Scientist: A phenylalanine sits in a loop just ahead of an acidic stretch of helix, marking our site on a DUF4351 domain-containing protein from Okeania.

The target sequence, possibly a single domain, is MKESVIYQEIFQEGEQRAFQVGFERGFERGFQRGFERGFQKGQAKIIVLVLTHSLGIIYEEIEAKIRSLSISQLNELAIAQLNFTFLEDLINWLSESEN

The starting antibody Fv is VH: QITLKESGPTLVKPTQTLTLTCTFSGFSLSSSRGSVSWIRQPPGKALEWLASILAGDFKVYNPSLKSRLTVTKDTSKNQVVLTMTNMDPVDTATYYCARRVSKSSVYWGQGTLVTVSS VL: DIQMTQSPSSLSTSVGDRVTITCRASQDINKHLAWYQQKPGKAPKLLIYDATSLQSGVASRFSGSGSGTDFTFTISSLQPEDVATYFCQQYYSLLYTFGQGTKLEIK

In silico complex, binder last:
């Protein structure tokens, strides 16, 4: 009886530790994805704000394309837009970046 | 040298569908920086923008006419096509296609007069 | 929609005179405005882009000024070949709109 109880305690402790490690790894991955998504969303919002002030009205379809860009692509857009002079320059750049 | 030519019927009956084609020479639509727009002008009246097809097949339509308009690109034929449904005598106009490659680089076709009457 | 209100609707003046045409946008369009010349039976010809920039090959007597909502097109000294209709066009929006035009004639 004592041996059976001790075995179950050791087994339950091993299960609790495995659960805790799995939970912590899952939490860390979830946090990293959430941070990256929040950063990407914030970056896209600032870029759309700047483009709207410099170029004019950004339509929903075009705004959605910008919001779907990766962080790397948004960095490229943030630099490229310094050379944009009207709305069609943005549309041309977006089309070229898909290819 | 870039040129544009509008083609299609010059006479259309009320309720019929108008199909206009813009054919490009001097460049390829498949290498496709820039936009193509359709603009019309009723006799003696102001220009009215109808629709544009931009890079990446992004399409914009005049909101007051959107339900009647379709613009498409056929890169194999080097053409842009406008379709306008339910024509009416008030739609009588000269129809132009125009290509813009930059804010300062715009090419216009010669225009084609379309008359809508019974 | 961005409305472009152009004035006057017509203008008759003499060779050598200064011509002024105005265009007003219903909202701030920054400098995203073009001026076109159109002769009867012809497609429009771009004269001015970005409100003030002269198109290549266009005579220096043509000029544009303004930003925001109020724009002016000027011919410093009218020539006989300048008889035409003149239009403004905004490209601040992809829903392009034109002014109603100014018909310019010589007395």

Colleague: Numbering is sequential along each chain, with H: and L: marking the heavy and light chains, and target residues unprefixed. All structures and outcomes here are computed predictions, not measurements.

Scientist: H:A55 rests against I91 and N92, and L:L94 against L87. What do H:A55V and L:L94Y do?

Colleague: The mutant is predicted to bind much more weakly than the start. No reliable bound arrangement emerges. Both side chains grow, so either may crowd the interface.

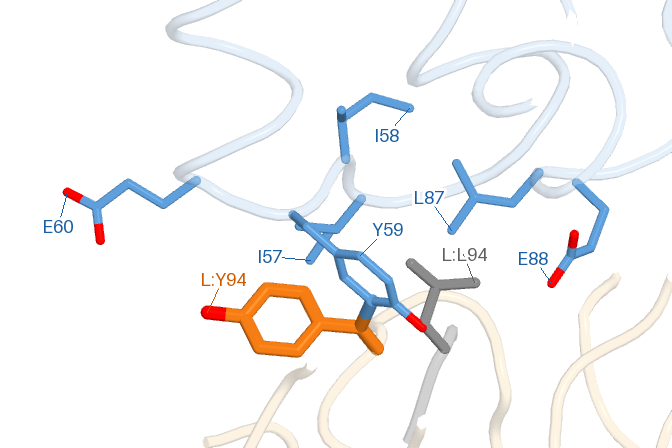
L:L94Y near Y59, L87 and E88, with the old side chain gray, the new one orange and target residues blue. Throughout, dashed lines are the polar contacts of just the one model drawn; some don't hold up in repeat predictions, and the text doesn't count them.

Scientist: Suppose H:A55V comes with H:L54Y, whose leucine touches E88 and I91?

Colleague: That is expected to reduce affinity. The tyrosine keeps both contacts, the valine meets S95 and hydrogen-bonds to it through its backbone, and the light chain gains some packing. But H:G34 and H:G56 lose backbone hydrogen bonds to N92 and S95, which may outweigh those gains.

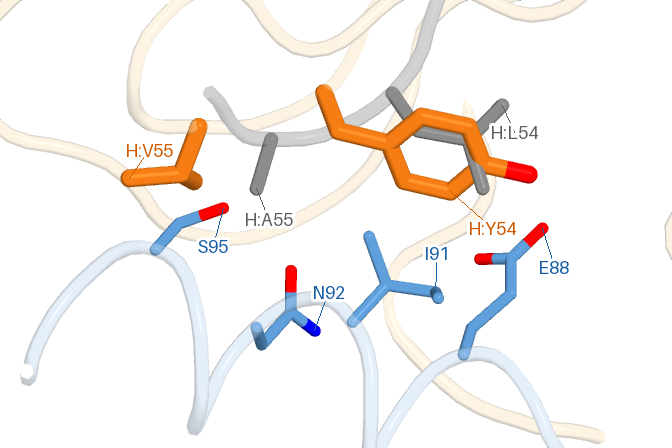
H:L54Y and H:A55V beside E88, I91, N92 and S95.

Scientist: What about H:V36T and L:H32F? The valine has no lasting contact, and the histidine hydrogen-bonds to the S54 backbone.

Colleague: This mutant is predicted to bind more tightly and becomes the running best. L:F32 lies against L55 and F86, while H:T36 stays out of contact. Hydrophobic packing plausibly repays the lost bond, though neither edit is tested alone.

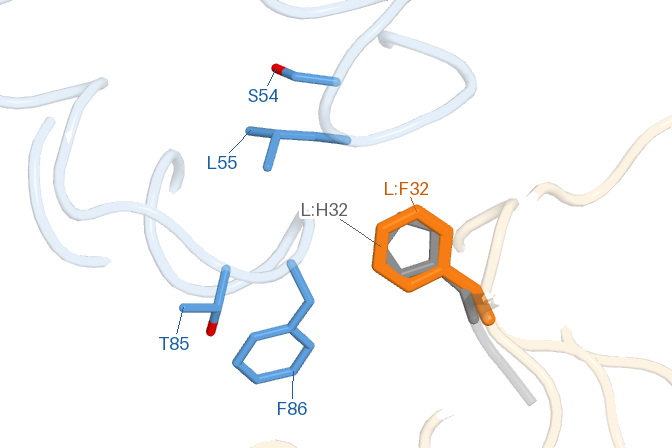
L:H32F beside S54, L55 and F86.

Scientist: From there, what follows from H:R100F and L:F32Y? Both old residues touch F86, and L:F32 also meets L55.

Colleague: Expected affinity falls sharply, with no dependable model of the complex. Losing a positive charge near acidic residues could hurt, as could burying a hydroxyl.

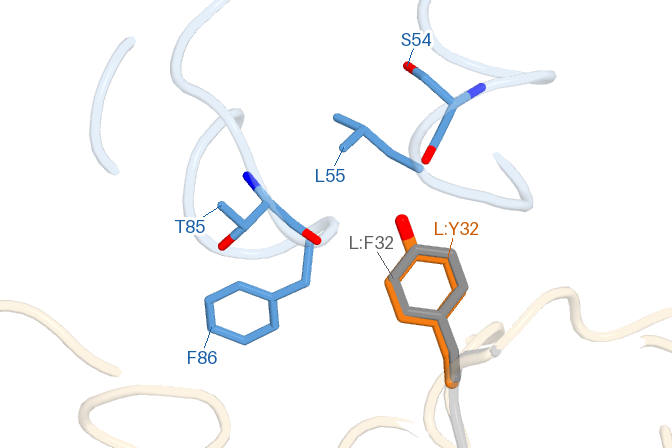
L:F32Y overlaid on the earlier pose, near S54, L55 and F86.

Scientist: H:G34 bonds through its backbone to N92, H:S35 hydrogen-bonds to E88, and L:L95 touches Y59. How do H:G34E, H:S35Y and L:L95Q fare?

Colleague: Predicted binding is far weaker, and the placement is uncertain. Large side chains may not fit against the helix, and its acidic residues could repel glutamate.

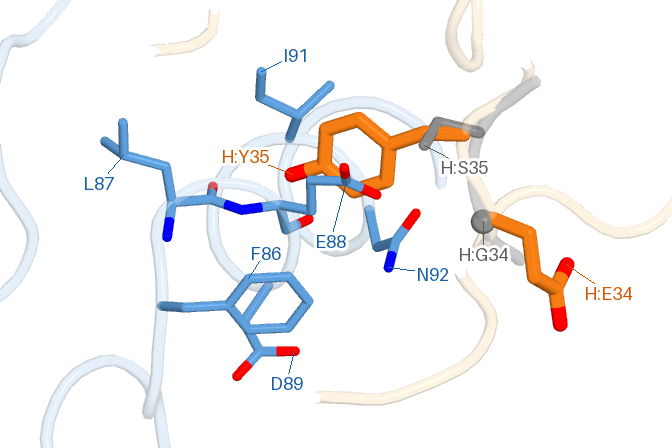
H:G34E and H:S35Y overlaid on the earlier pose, near E88, D89 and N92.

Scientist: What if H:L54Y, at the E88 and I91 contact, comes with H:V106T, whose valine has no steady partner?

Colleague: The pair is expected to enhance affinity, and both edits join the running best. H:Y54 covers the same residues, and H:T106 makes no steady contact. H:R33 leaves N92 for F86 and trades its E96 salt bridge for one with D89. H:S35 settles against E88, while H:G34 loses its N92 bond. This rearrangement may explain the gain, and it casts suspicion on H:A55V in the earlier pairing.

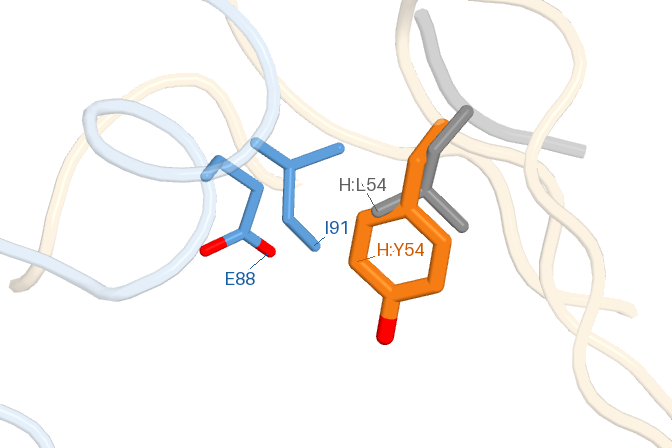
H:L54Y beside E88 and I91.

Scientist: H:A55 now touches N92, and L:L94 touches Y59 and L87. What about H:A55G with L:L94I?

Colleague: Predicted affinity is essentially unchanged, so the running best stays. Glycine only grazes I91, N92 and S95, while isoleucine keeps leucine's partners, probably because it offers similar hydrophobic bulk.

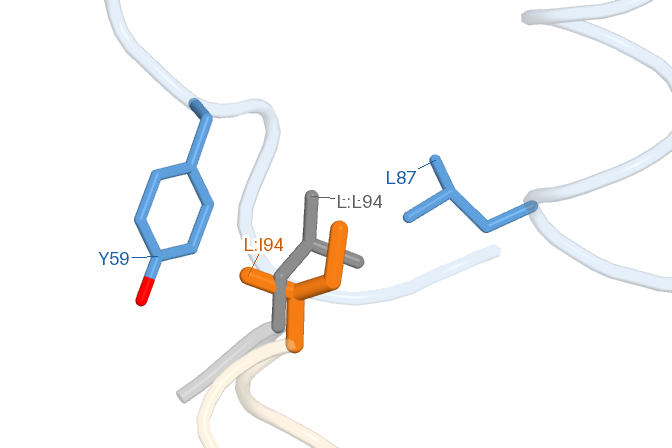
L:L94I beside Y59 and L87.

Scientist: And H:R33L with H:S102M? The arginine meets F86 and pairs with D89, while the serine just brushes F86.

Colleague: That mutant is predicted to bind much more weakly. Its contacts are unresolved, but leucine cannot form the salt bridge, a likely cost. Methionine's bulk may contribute.

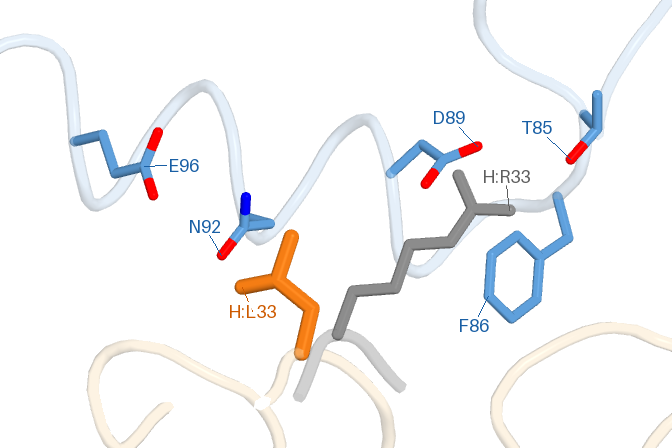
H:R33L overlaid on the earlier pose, near F86, D89 and E96.

Scientist: Consider H:G34K, H:R100K and L:Y92L. The glycine skims F86 and E88, and the arginine touches F86 and salt-bridges to E88. The tyrosine covers G56 and I57, with a backbone hydrogen bond to I57.

Colleague: Together they are expected to reduce affinity greatly, leaving no trustworthy pose. Lysine may poorly mimic arginine's flat, charged tip, or may not fit where glycine sits, but the three effects are inseparable.

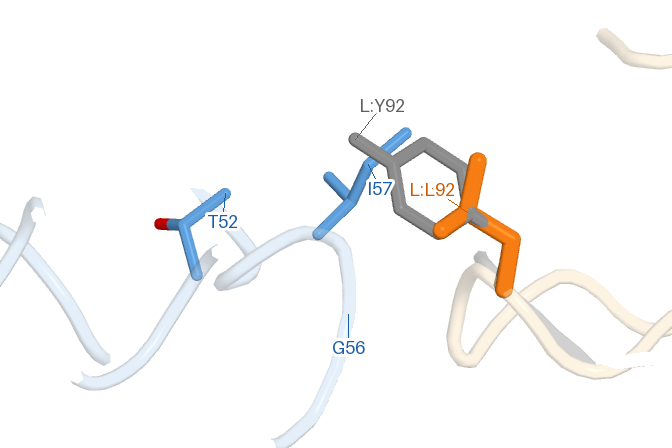
L:Y92L beside T52, G56 and I57.

Scientist: H:T36 has no steady contact, H:A55 meets N92, and L:F32 now lies on L55 and G56. What do H:T36A, H:A55V and L:F32H give?

Colleague: Far weaker predicted binding, with no clear docking. Histidine probably gives up useful packing, and valine may again crowd the helix.

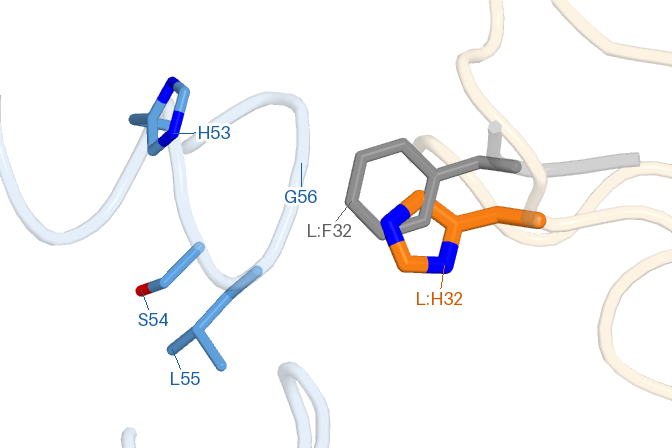
L:F32H beside S54, L55 and G56.

Scientist: H:F58 nestles among Y59, E61, I62 and I91, whereas H:S102 hardly reaches F86. How about H:F58Y and H:S102V?

Colleague: The mutant is predicted to bind much more weakly and cannot be placed reliably. The ring's niche may not accept a hydroxyl, or the branched valine may disturb the third heavy-chain loop.

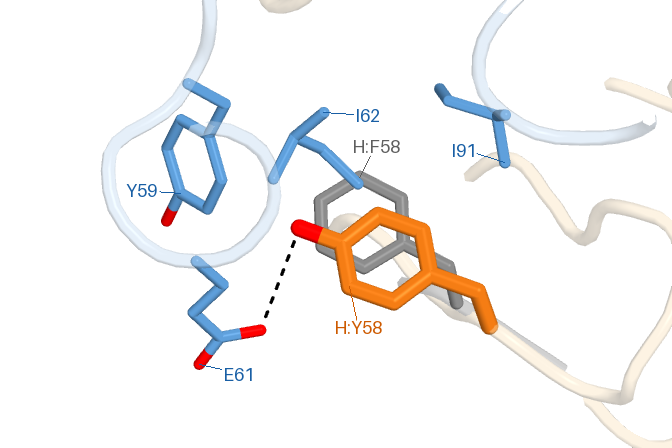
H:F58Y among Y59, E61, I62 and I91.

Scientist: What happens with H:G56T and H:K103E? The glycine lightly touches S95, and the lysine grazes T85 and F86.

Colleague: They are expected to reduce affinity sharply. Threonine presses on S95 and glutamate hydrogen-bonds to T85, but H:A55 loses N92. Backbone strain or extra negative charge near an acidic surface might outweigh the new contacts.

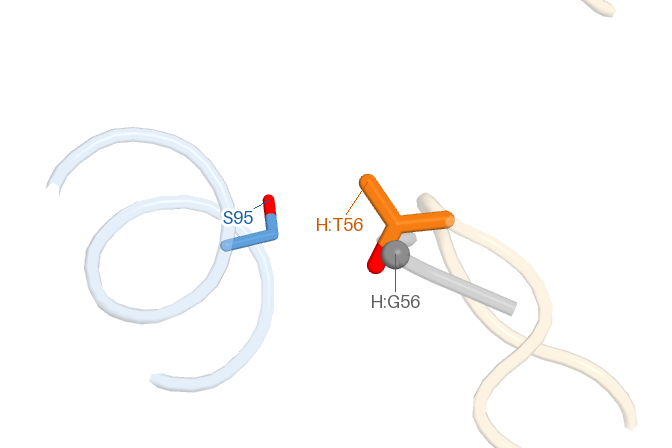
H:G56T beside S95.

Scientist: And H:S35K with H:A55H, replacing the serine bonded to E88 and the alanine against N92?

Colleague: Modelled binding is far weaker, with no settled geometry. Lysine complements E88 in charge, but these positions probably leave little room for large side chains.

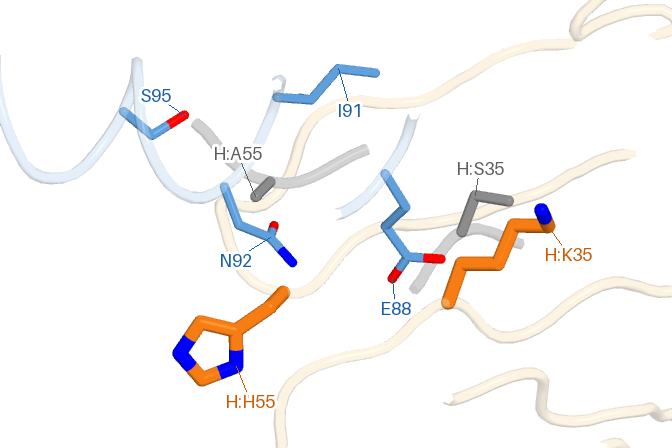
H:S35K and H:A55H near E88, I91, N92 and S95.

Scientist: Suppose H:A55G trims that alanine at N92, while H:V101Y replaces a valine that brushes F86?

Colleague: Expected affinity drops steeply. Both new residues make only glancing contact, and H:R33 loses F86. Since H:A55G is tolerated alongside L:L94I, the tyrosine is the likelier cause, perhaps through loop shape.

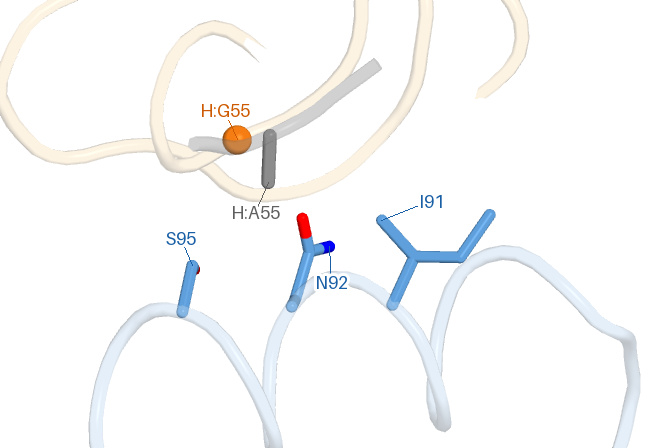
H:A55G beside I91, N92 and S95.

Scientist: What of H:F58V, H:K103A and L:N30L? The phenylalanine fills its niche by I62 and I91, the lysine skims T85 and F86, and the asparagine just reaches H53.

Colleague: This mutant is predicted to bind much more weakly, without a credible bound structure. Losing the ring is the simplest explanation, since valine cannot span the same surface, though the other edits may matter.

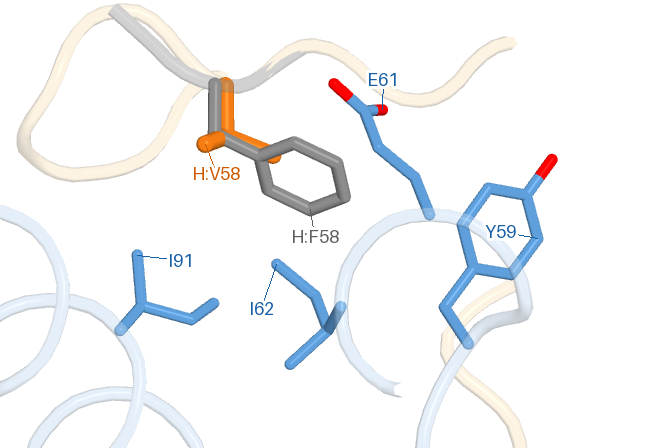
H:F58V among Y59, E61, I62 and I91.

Scientist: How do H:S31D, L:Y92N and L:L94I fare? The serine has no lasting contact, the tyrosine covers G56 and bonds to I57, and the leucine touches Y59 and L87.

Colleague: They are expected to enhance affinity, and all three enter the running best. L:N92 keeps the backbone bond and packing with I57, L:I94 retains both partners, and H:D31 makes no steady contact. These contacts do not explain the gain.

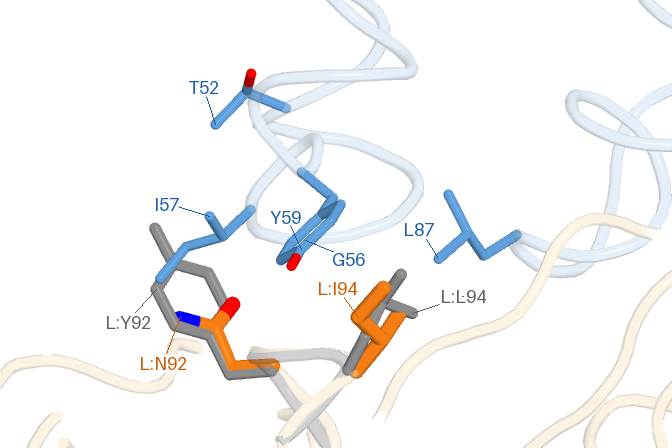
L:Y92N and L:L94I near G56, I57, Y59 and L87.

Scientist: And H:V101Y with L:S93W, where the old residues only graze F86 and I57, respectively?

Colleague: The mutant is predicted to bind more weakly. Tryptophan lies against I57 and Y59, while tyrosine still scarcely reaches F86. Both mutants carrying H:V101Y lose ground, suggesting a poor fit, though tryptophan could share the blame.

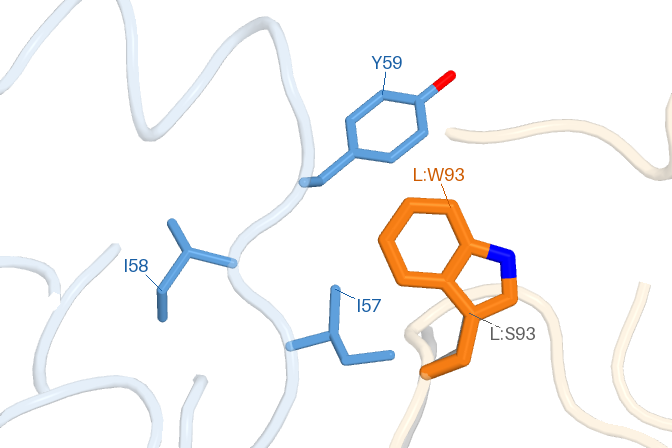
L:S93W beside I57, I58 and Y59.

Scientist: Which design is best overall?

Colleague: The one carrying H:S31D, H:V36T, H:L54Y, H:V106T, L:H32F, L:Y92N and L:L94I. It is predicted to bind far more tightly than the start, with a confidently modelled interface.

Its sequence is VH: QITLKESGPTLVKPTQTLTLTCTFSGFSLSDSRGSTSWIRQPPGKALEWLASIYAGDFKVYNPSLKSRLTVTKDTSKNQVVLTMTNMDPVDTATYYCARRVSKSSTYWGQGTLVTVSS VL: DIQMTQSPSSLSTSVGDRVTITCRASQDINKFLAWYQQKPGKAPKLLIYDATSLQSGVASRFSGSGSGTDFTFTISSLQPEDVATYFCQQYNSILYTFGQGTKLEIK

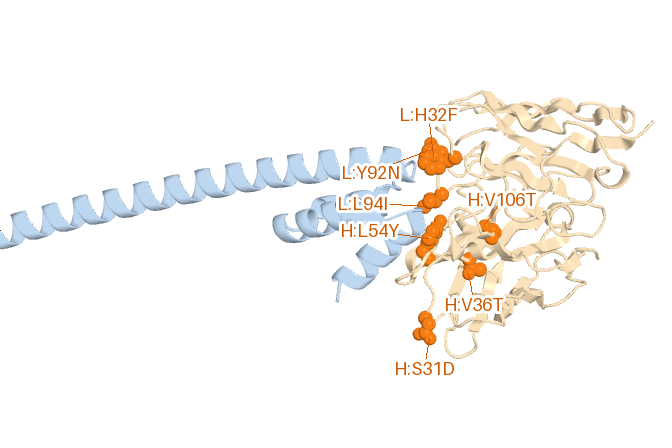
The final complex, with the target pale blue, the binder pale orange and changed side chains as orange spheres.

Scientist: So what does this target want from a binder?

Colleague: The predictions favor charged and polar partners for the acidic helix: arginine at H:33 for D89, arginine at H:100 for E88 and F86, and a small serine at H:35 bonding to E88. Around these they favor aromatic packing, with H:Y54 over E88 and I91, H:F58 among Y59, E61, I62 and I91, and L:F32 along S54, L55 and G56. Aliphatic H:V60 and L:I94 meet Y59, the latter also L87, and little H:A55 fits against N92. At L:92, the backbone bond to I57 needs no ring.

They argue against bulk at H:34, H:35, H:55 and H:101, and against replacing either arginine or either phenylalanine, although each warning is inferred from combined edits. Extra contacts alone do not ensure tighter predicted binding.